Antibody Fv variants against a bacterial S4 domain protein

An arginine in a loop near the target's N-terminus stood out at this site, because both chains of the starting antibody reached it. The target was a bacterial RNA-binding S4 domain-containing protein.

Target sequence: MSNVTAPGSVRVDSWIWAVRVLKTRSAATAASKAGHVRVNDERAKAAQPVRIGDEVRVRTGEGERILIVRRLIVKRVSAPVAAECFEDLTPPPPPREERVLTAVRDRGAGRPTKKDRRDIDRLLGEHPGP

Starting Fv: VH: EVQLVQSGAEVKKPGSSVKVSCKASGGTFSKYFISWVRQAPGQGLEWMGVIALILGFINYAQKFQGRVTITADESTSTAYMELSSLRSEDTAVYYCARSPEPLGHPNPAYWGQGTLVTVSS VL: NFMLTQPHSVSESPGKTVTISCTRSSGSIDYEPVQWYQQRPGSAPTTVIYENNKRPSGVPDRFSGSIDSSSNSASLTISGLKTEDEADYYCQSLGELGFYAVFGGGTKLTVL

Predicted structure:
């Protein structure tokens, strides 16, 4: 068995809420019931389990999100943390009025290293340490 | 217990810059969100920006974009906020704050004691 | 892209109960958990309520938080008021992407 502390699957409605695709748990459940959620190209019920490596598609009012599951979380996190839980295959949005970008990496902080990614994966898979 | 200790008060002239430090005692802070919040005399709390070193994530309030730089040094568990092109309305107490748990959300939970920056002509 | 509106001031006598409101201008108060901070004069803020209605260790149970979805607001309630409760109180929630703090304008509580 791996050292994974997270469950082997989570409900798709919980997951899309947890990674901030939808703003409330009830909206995530409603989207599934309305046929707006697909897991691996099949329409998914709200309770449909998702696993690492699954493709999740969600139609929202802002377009379709296409995500590959990388971490199974059940607790809602901020957008920068959510980004570590999936690979985003959503095509870039069309041009809009320019806006302040939501994330800027400080040059002094550098890029996340392989060590940083392992640390992030550990933290998301287990309870906080000291 | 978590303690955030900030650098001392500063008096600055308009047009100059100030750099405030925030040192976390009792351990590493790179896994947490560190937020910067200021408070002008008699006014409310105003969010300035946030850093999470392990994520490579930094974001600034639009009002301060271009004038504020937030950095951190993991080896000393110290975050920094630098505000340039200072004006008299930048006179305020500047706070750093740490999120309650590693990763998650950047809600301020533990606050530094504050650093008064006075900008006078 | 929303504001949190609080009354500028409230006052009440020792032993009584006060409620401080925090109304969200757009989007739902239910989107992000609400925190409440107490700030005594000359001091840094301290958390008295987090995640809508939870108290940090050391905060007395006479402090309570609630959400009213129908009025799109949060409330801080302080019962059994003591003179030491005289302070400024701020509500706070997160913006849509969950990485920046939005603070209410603050409420000065006077205990007469």
């Amino acid at each position: 068995m791996s050292n994974v502390t997270a469950p082997g699957s989570v409900r798709v409605d919980s997951w899309i809420w947890a990674v901030r695709v939808l703003k409330t748990r009830s909206a995530a459940t409603a989207a599934s019931k309305a046929g707006h959620v697909r897991v691996n190209d099949e329409r998914a019920k709200a309770a449909q389990p998702v696993r690492i490596g699954d493709e999740v598609r969600v139609r929202t009012g802002e377009g379709e999100r296409i995500l590959i599951v990388r971490r199974l979380i059940v607790k809602r996190v901020s957008a920068p943390v959510a980004a570590e839980c999936f690979e985003d295959l959503t095509p870039p949005p069309p041009p809009r009025e320019e806006r302040v970008l939501t994330a800027v990496r400080d040059r002094g902080a550098g890029r996340p290293t392989k060590k940083d990614r392992r640390d992030i994966d550990r933290l998301l898979g287990e309870h906080p340490g000291p | 217990e978590v303690q955030l200790v900030q650098s001392g008060a500063e008096v600055k002239k308009p047009g100059s810059s100030v750099k405030v430090s925030c040192k976390a005692s009792g351990g590493t802070f790179s896994k947490y969100f560190i937020s910067w919040v200021r408070q002008a005399p008699g006014q409310g709390l105003e969010w300035m920006g946030v850093i999470a070193l392990i994520l490579g994530f930094i974001n600034y309030a639009q009002k301060f974009q271009g004038r504020v730089t937030i950095t951190a040094d993991e080896s000393t568990s110290t975050a920094y906020m630098e505000l340039s092109s200072l004006r008299s309305e930048d006179t305020a107490v500047y706070y750093c704050a740490r999120s309650p748990e590693p990763l998650g959300h950047p809600n301020p939970a533990y606050w530094g004691q504050g650093t008064l920056v006075t900008v006078s002509s | 892209n929303f504001m949190l509106t609080q009354p500028h001031s409230v006052s009440e006598s020792p032993g009584k109960t006060v409620t401080i409101s925090c109304t969200r201008s757009s989007g739902s108060i239910d989107y992000e958990p609400v925190q409440w901070y107490q700030q005594r004069p000359g001091s840094a803020p301290t958390t008295v309520i987090y995640e809508n209605n939870k108290r940090p260790s050391g905060v007395p149970d006479r402090f309570s938080g609630s959400i009213d979805s129908s009025s799109n607001s949060a409330s801080l309630t302080i019962s059994g008021l003591k003179t030491e409760d005289e302070a400024d109180y701020y509500c706070q929630s997160l913006g849509e992407l969950g990485f920046y703090a939005v603070f209410g304008g603050g409420t000065k509580l006077t205990v007469l």

All structures and binding changes here were computed, and none was checked by experiment. Numbering runs sequentially along each chain, and residues without a heavy-chain or light-chain label belong to the target.

That arginine, R20, accepted light-chain E32 as a salt-bridge partner, as did R76, while heavy-chain E101 paired with K75. Heavy-chain G104 and H105 lay along the loop around S78. Hydrophobic side chains from the heavy-chain CDRs covered the helical residues P80, V81, I120, L123 and L124. This design was the first reference.

With heavy-chain F57W and L103V in place, predicted binding was far weaker than for the reference. Heavy-chain F57 had rested on P80, and heavy-chain L103, in CDR-H3, against V81, I120, L123 and L124. The mutant could not be placed reliably. Valine may have been too short or tryptophan too bulky, but the pair left that unresolved.

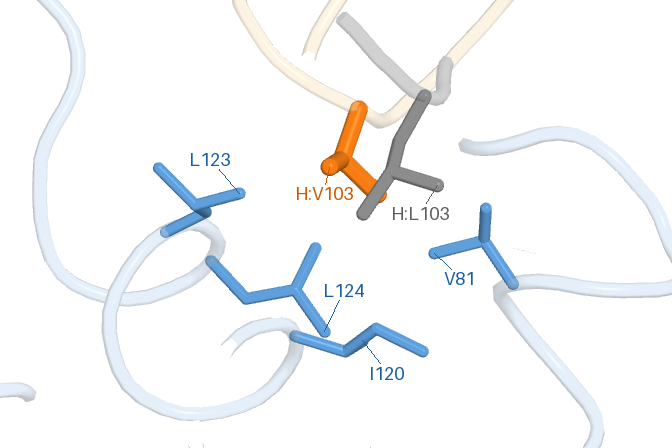
Heavy-chain L103V, with the old side chain gray, the new one orange, and target V81, I120, L123 and L124 blue. These views use one predicted model apiece and draw its polar contacts as dashes; the discussion ignores those that don't recur across predictions.

Bottom line on heavy-chain G56Q and I58W: predicted binding was essentially unaffected. Both CDR-H2 positions had only grazed the target. Glutamine now met G110 and R111 and tryptophan met A109, but the pose shifted and light-chain F99 left P80. Gains and losses may have cancelled, and the reference stayed.

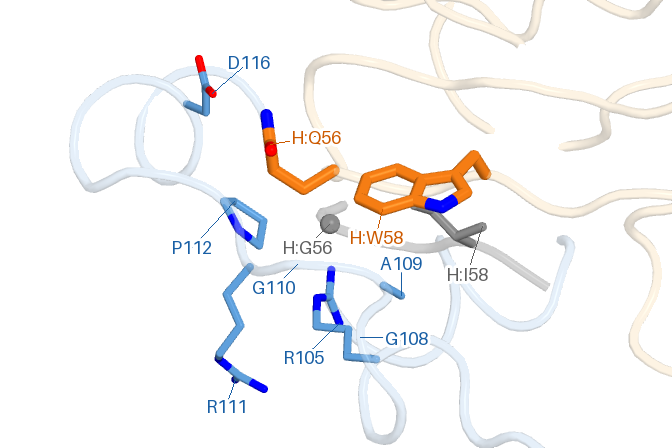
Heavy-chain G56Q and I58W near target A109, G110 and R111.

Quick pass on heavy-chain L103E and P108L: they seemed to hurt predicted binding badly. No dependable pose emerged. Heavy-chain P108 had made no consistent contact, so the likelier cause was a carboxylate facing the hydrophobic patch around I120, although losing proline could also have altered CDR-H3.

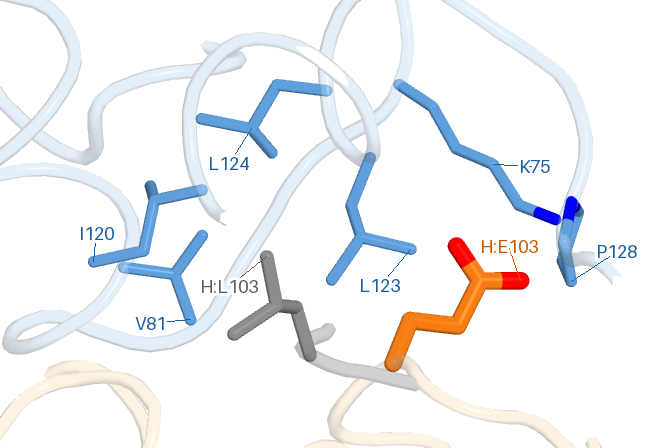
Heavy-chain L103E laid onto the earlier pose, beside target V81, I120, L123 and L124.

With heavy-chain H105N and light-chain L97N in place, modelled binding was far stronger. Heavy-chain N105 kept histidine's hydrogen bond to R20 and added bonds to the backbone of R76 and S78, suggesting that a compact amide suited this loop. Light-chain N97, in CDR-L3, held its backbone bond with A79 but lost the one to R20, and light-chain F99 gained contact with A79. Neither edit was tested alone, and both went into the new reference.

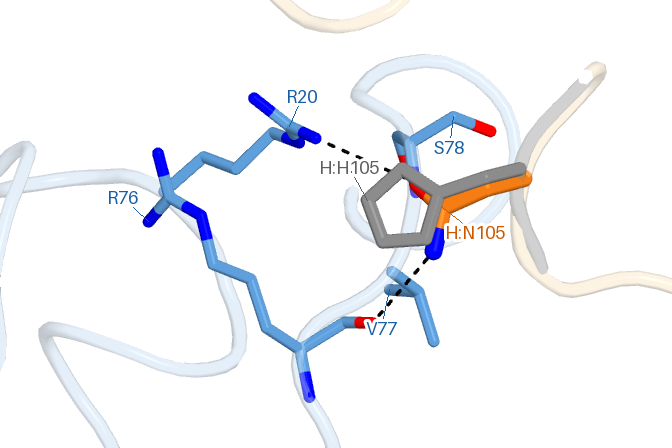
Heavy-chain H105N with target R20, R76, V77 and S78.

Bottom line on heavy-chain N59L and light-chain E32W: much poorer predicted binding. The asparagine had hydrogen-bonded to the backbone of R105, and the CDR-L1 glutamate had bridged R20 and R76. Neither replacement offered equivalent chemistry, which may be why the mutant had no trustworthy pose.

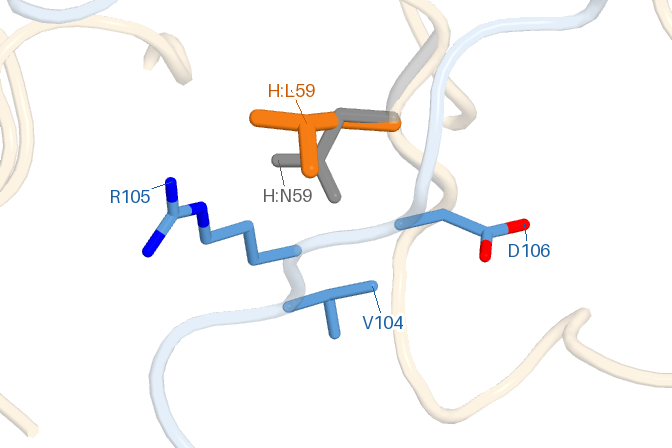
Heavy-chain N59L laid onto the earlier pose, near target V104, R105 and D106.

Quick pass on heavy-chain K31W and light-chain N97E: they looked very damaging to computed binding. The CDR-H1 lysine had lain against D119 and L123, whereas tryptophan found no stable partner. Glutamate kept the backbone bond with A79 but lost the packing. The pose also moved and heavy-chain N105 lost its bond to R20, so the cost probably extended beyond the edited positions.

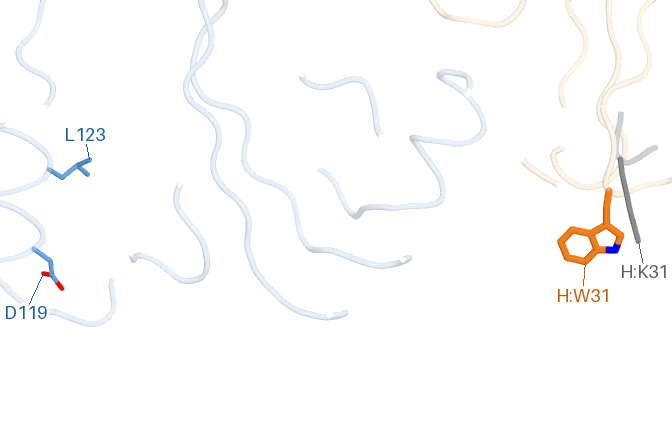
Heavy-chain K31W with target D119 and L123.

With heavy-chain K31V and N105Q in place, predicted binding was weaker than for the reference. Valine touched L123 but no longer D119. Glutamine lay against R76 and V77 without asparagine's hydrogen bonds, as though the extra methylene put the amide out of register. A new salt bridge between light-chain E51 and K75 apparently did not compensate.

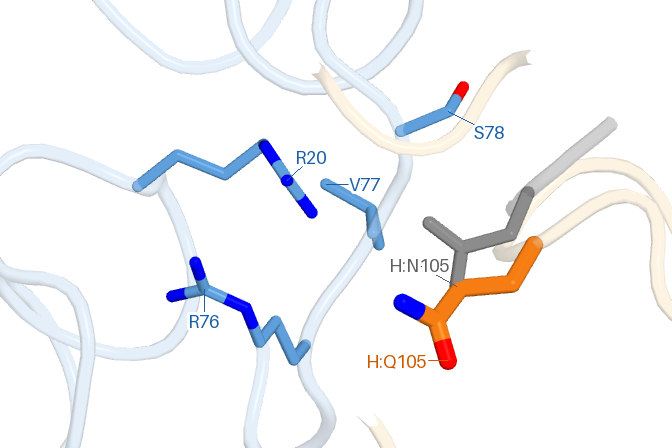
Heavy-chain N105Q with target R20, R76, V77 and S78.

Bottom line on heavy-chain N105Y and light-chain G98W: far poorer modelled binding. Tyrosine replaced the amide that had bonded to R20, R76 and S78, and tryptophan replaced a glycine that had just brushed R20 and S78. No reliable pose remained, so crowding by the large rings was only a plausible guess.

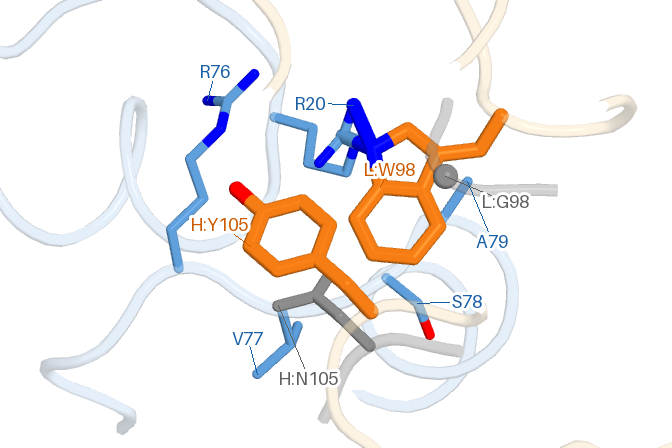
Heavy-chain N105Y and light-chain G98W around target R20, R76, S78 and A79.

Quick pass on heavy-chain A52L and light-chain Y31E: they seemed to help predicted binding, and the mutant became the reference. Leucine only skimmed V81, where alanine had made no steady contact, but nearby heavy-chain L55 traded P80 for V81 and E84, and heavy-chain F57 reached R105. Glutamate kept tyrosine's contact with K23 and dropped T24. Either CDR-H2 repacking or an acid near K23 could have helped, though no salt bridge appeared there.

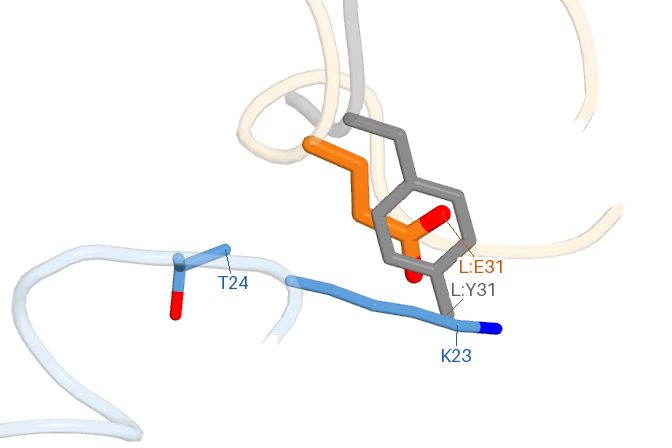
Light-chain Y31E with target K23 and T24.

With heavy-chain L103Y and light-chain E31D in place, computed binding was weaker. Aspartate still touched K23, while tyrosine kept V81 and L123 but lost I120 and L124 in a shifted pose. The ring probably fitted that patch less well than leucine.

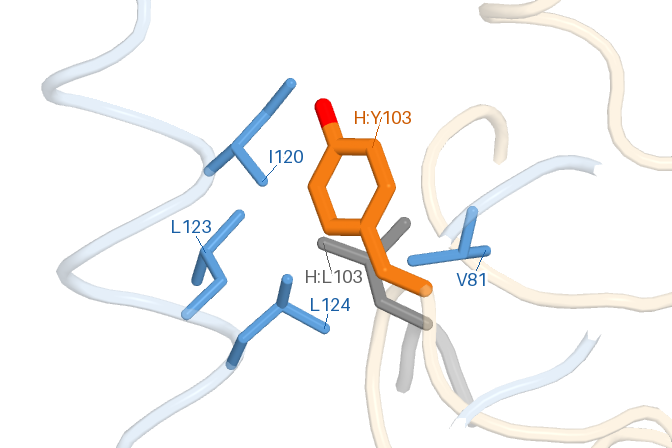
Heavy-chain L103Y with target V81, I120, L123 and L124.

Bottom line on light-chain E32Y and F99M: much poorer predicted binding. Tyrosine hydrogen-bonded to R20 and leaned on it, but the salt bridges to R20 and R76 were gone. Methionine retained P80 and lost A79. The missing charge was the more obvious suspect, although it was not isolated.

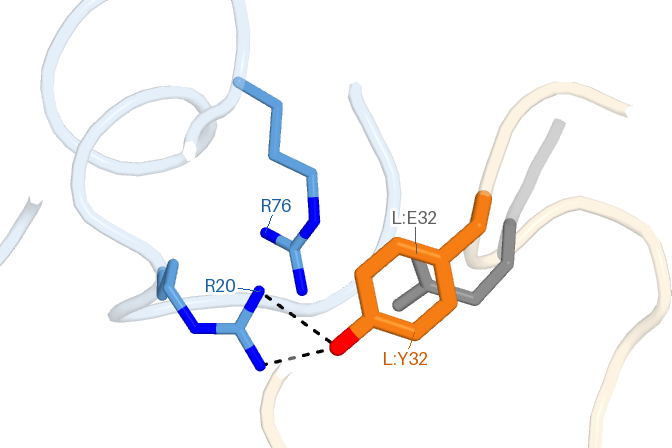
Light-chain E32Y with target R20 and R76.

Quick pass on heavy-chain F57Q and G104I: they seemed to hurt modelled binding severely. Glutamine stayed on P80 but lost R105. The glycine's backbone had hydrogen-bonded with S78, whereas isoleucine lay against K75 in an altered pose. A branched side chain may have prevented the close approach those bonds needed.

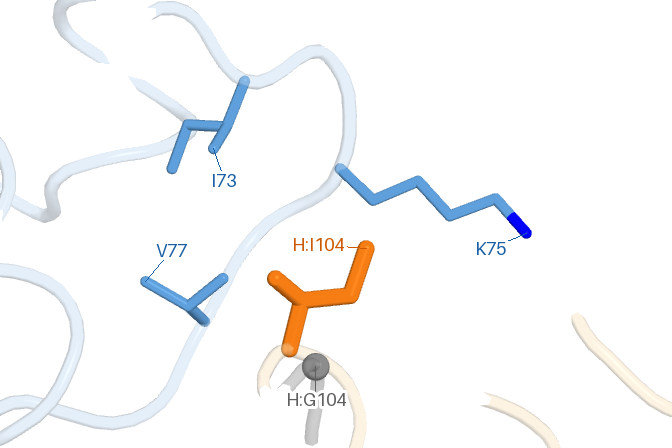
Heavy-chain G104I, with the old binder laid onto the new pose, near target I73, K75 and V77.

With heavy-chain N105Y and P106I in place, binding was predicted to be weaker. Isoleucine gained a backbone bond to S78, which proline had hardly touched. Tyrosine, however, merely rested on R76 and V77 without asparagine's hydrogen bonds, much as glutamine had, and that loss probably outweighed the gain.

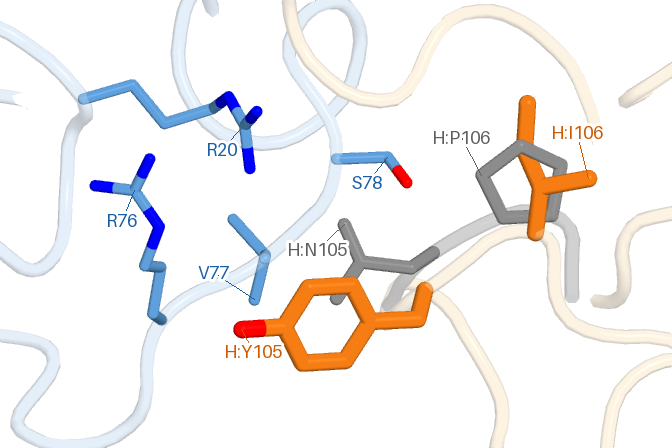
Heavy-chain N105Y and P106I with target R20, R76, V77 and S78.

Bottom line on heavy-chain I58S and light-chain F99T: improved predicted binding, with both carried into a new reference. Serine stayed against D106 but lost the backbone bond, and threonine only grazed A79 and P80, where phenylalanine had packed. Meanwhile S78 gained contact with heavy-chain F33 and a bond from the light-chain G98 backbone, while losing one from heavy-chain G104. Smaller side chains may have let the loops resettle, but the contacts did not clearly explain the gain.

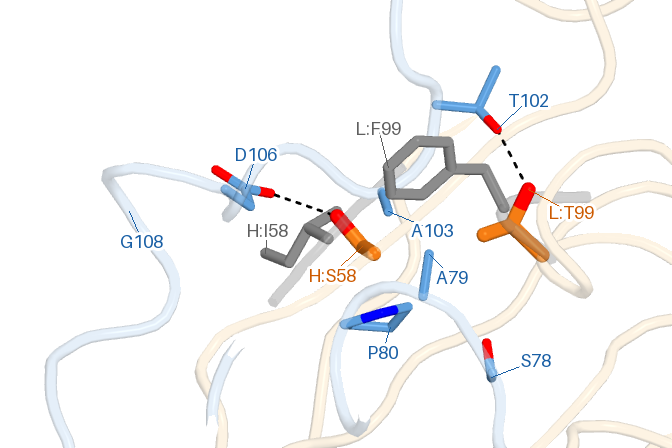
Heavy-chain I58S and light-chain F99T with target S78, A79, P80 and D106.

Quick pass on heavy-chain E101Y and light-chain E32W: they seemed to hurt predicted binding greatly. Aromatics replaced the acids that had paired with K75, R20 and R76, and the complex could not be modelled with confidence. Lost charge complementarity was the natural reading.

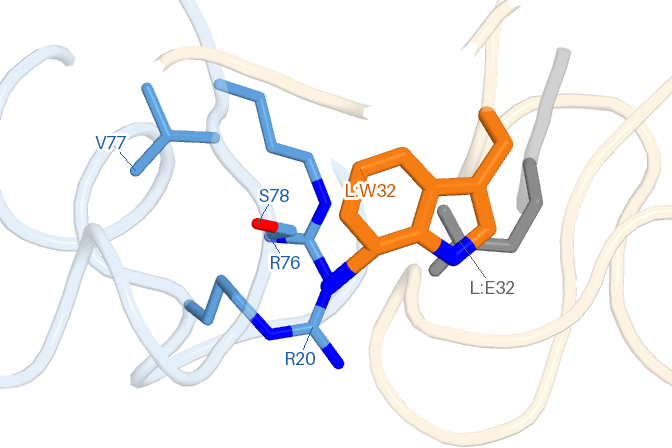
Light-chain E32W with target R20, R76, V77 and S78.

With heavy-chain I54L and P102V in place, predicted binding was about the same as for the reference, and neither edit was kept. Leucine preserved the contacts with D116 and I120, and valine the one with L123, suggesting that similarly sized nonpolar groups could serve there.

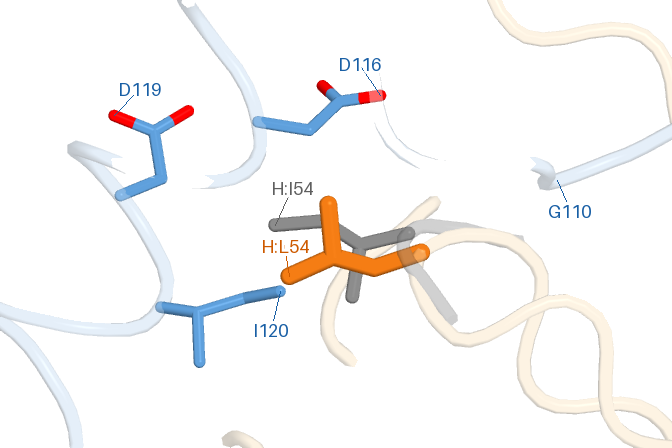
Heavy-chain I54L with target D116, D119 and I120.

The best design overall carried heavy-chain A52L, I58S and H105N with light-chain Y31E, L97N and F99T. It had a confidently modelled interface and was predicted to bind far better than the start.

Its sequence: VH: EVQLVQSGAEVKKPGSSVKVSCKASGGTFSKYFISWVRQAPGQGLEWMGVILLILGFSNYAQKFQGRVTITADESTSTAYMELSSLRSEDTAVYYCARSPEPLGNPNPAYWGQGTLVTVSS VL: NFMLTQPHSVSESPGKTVTISCTRSSGSIDEEPVQWYQQRPGSAPTTVIYENNKRPSGVPDRFSGSIDSSSNSASLTISGLKTEDEADYYCQSLGENGTYAVFGGGTKLTVL

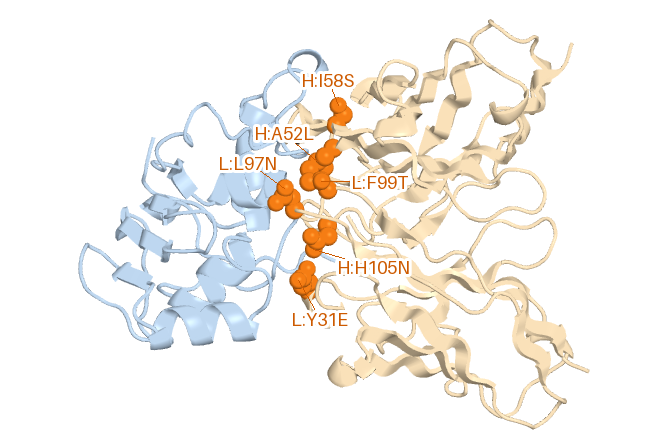
The whole final complex, with the target pale blue, the binder pale orange and side chains that differ from the start as orange spheres.

Allowing for the fact that all edits came in pairs, the predictions favored acids facing the target's basic loops: light-chain E32 at R20 and R76, heavy-chain E101 at K75, and possibly light-chain E31 at K23. Along R76 to A79 they favored small residues that hydrogen-bonded at close range, namely heavy-chain G104 and N105 and light-chain N97 and G98. On the hydrophobic helical surface they favored leucine at heavy-chain 103, supported by heavy-chain F33, L55 and F57, with some latitude at heavy-chain 54 and 102.

They disfavored mutants that swapped the salt-bridging acids for aromatics, put bulk on those glycines, enlarged heavy-chain N105, or made heavy-chain L103 shorter, charged or aromatic. Extra contact did not always raise predicted binding, and the preferred design had small polar side chains at heavy-chain 58 and light-chain 99.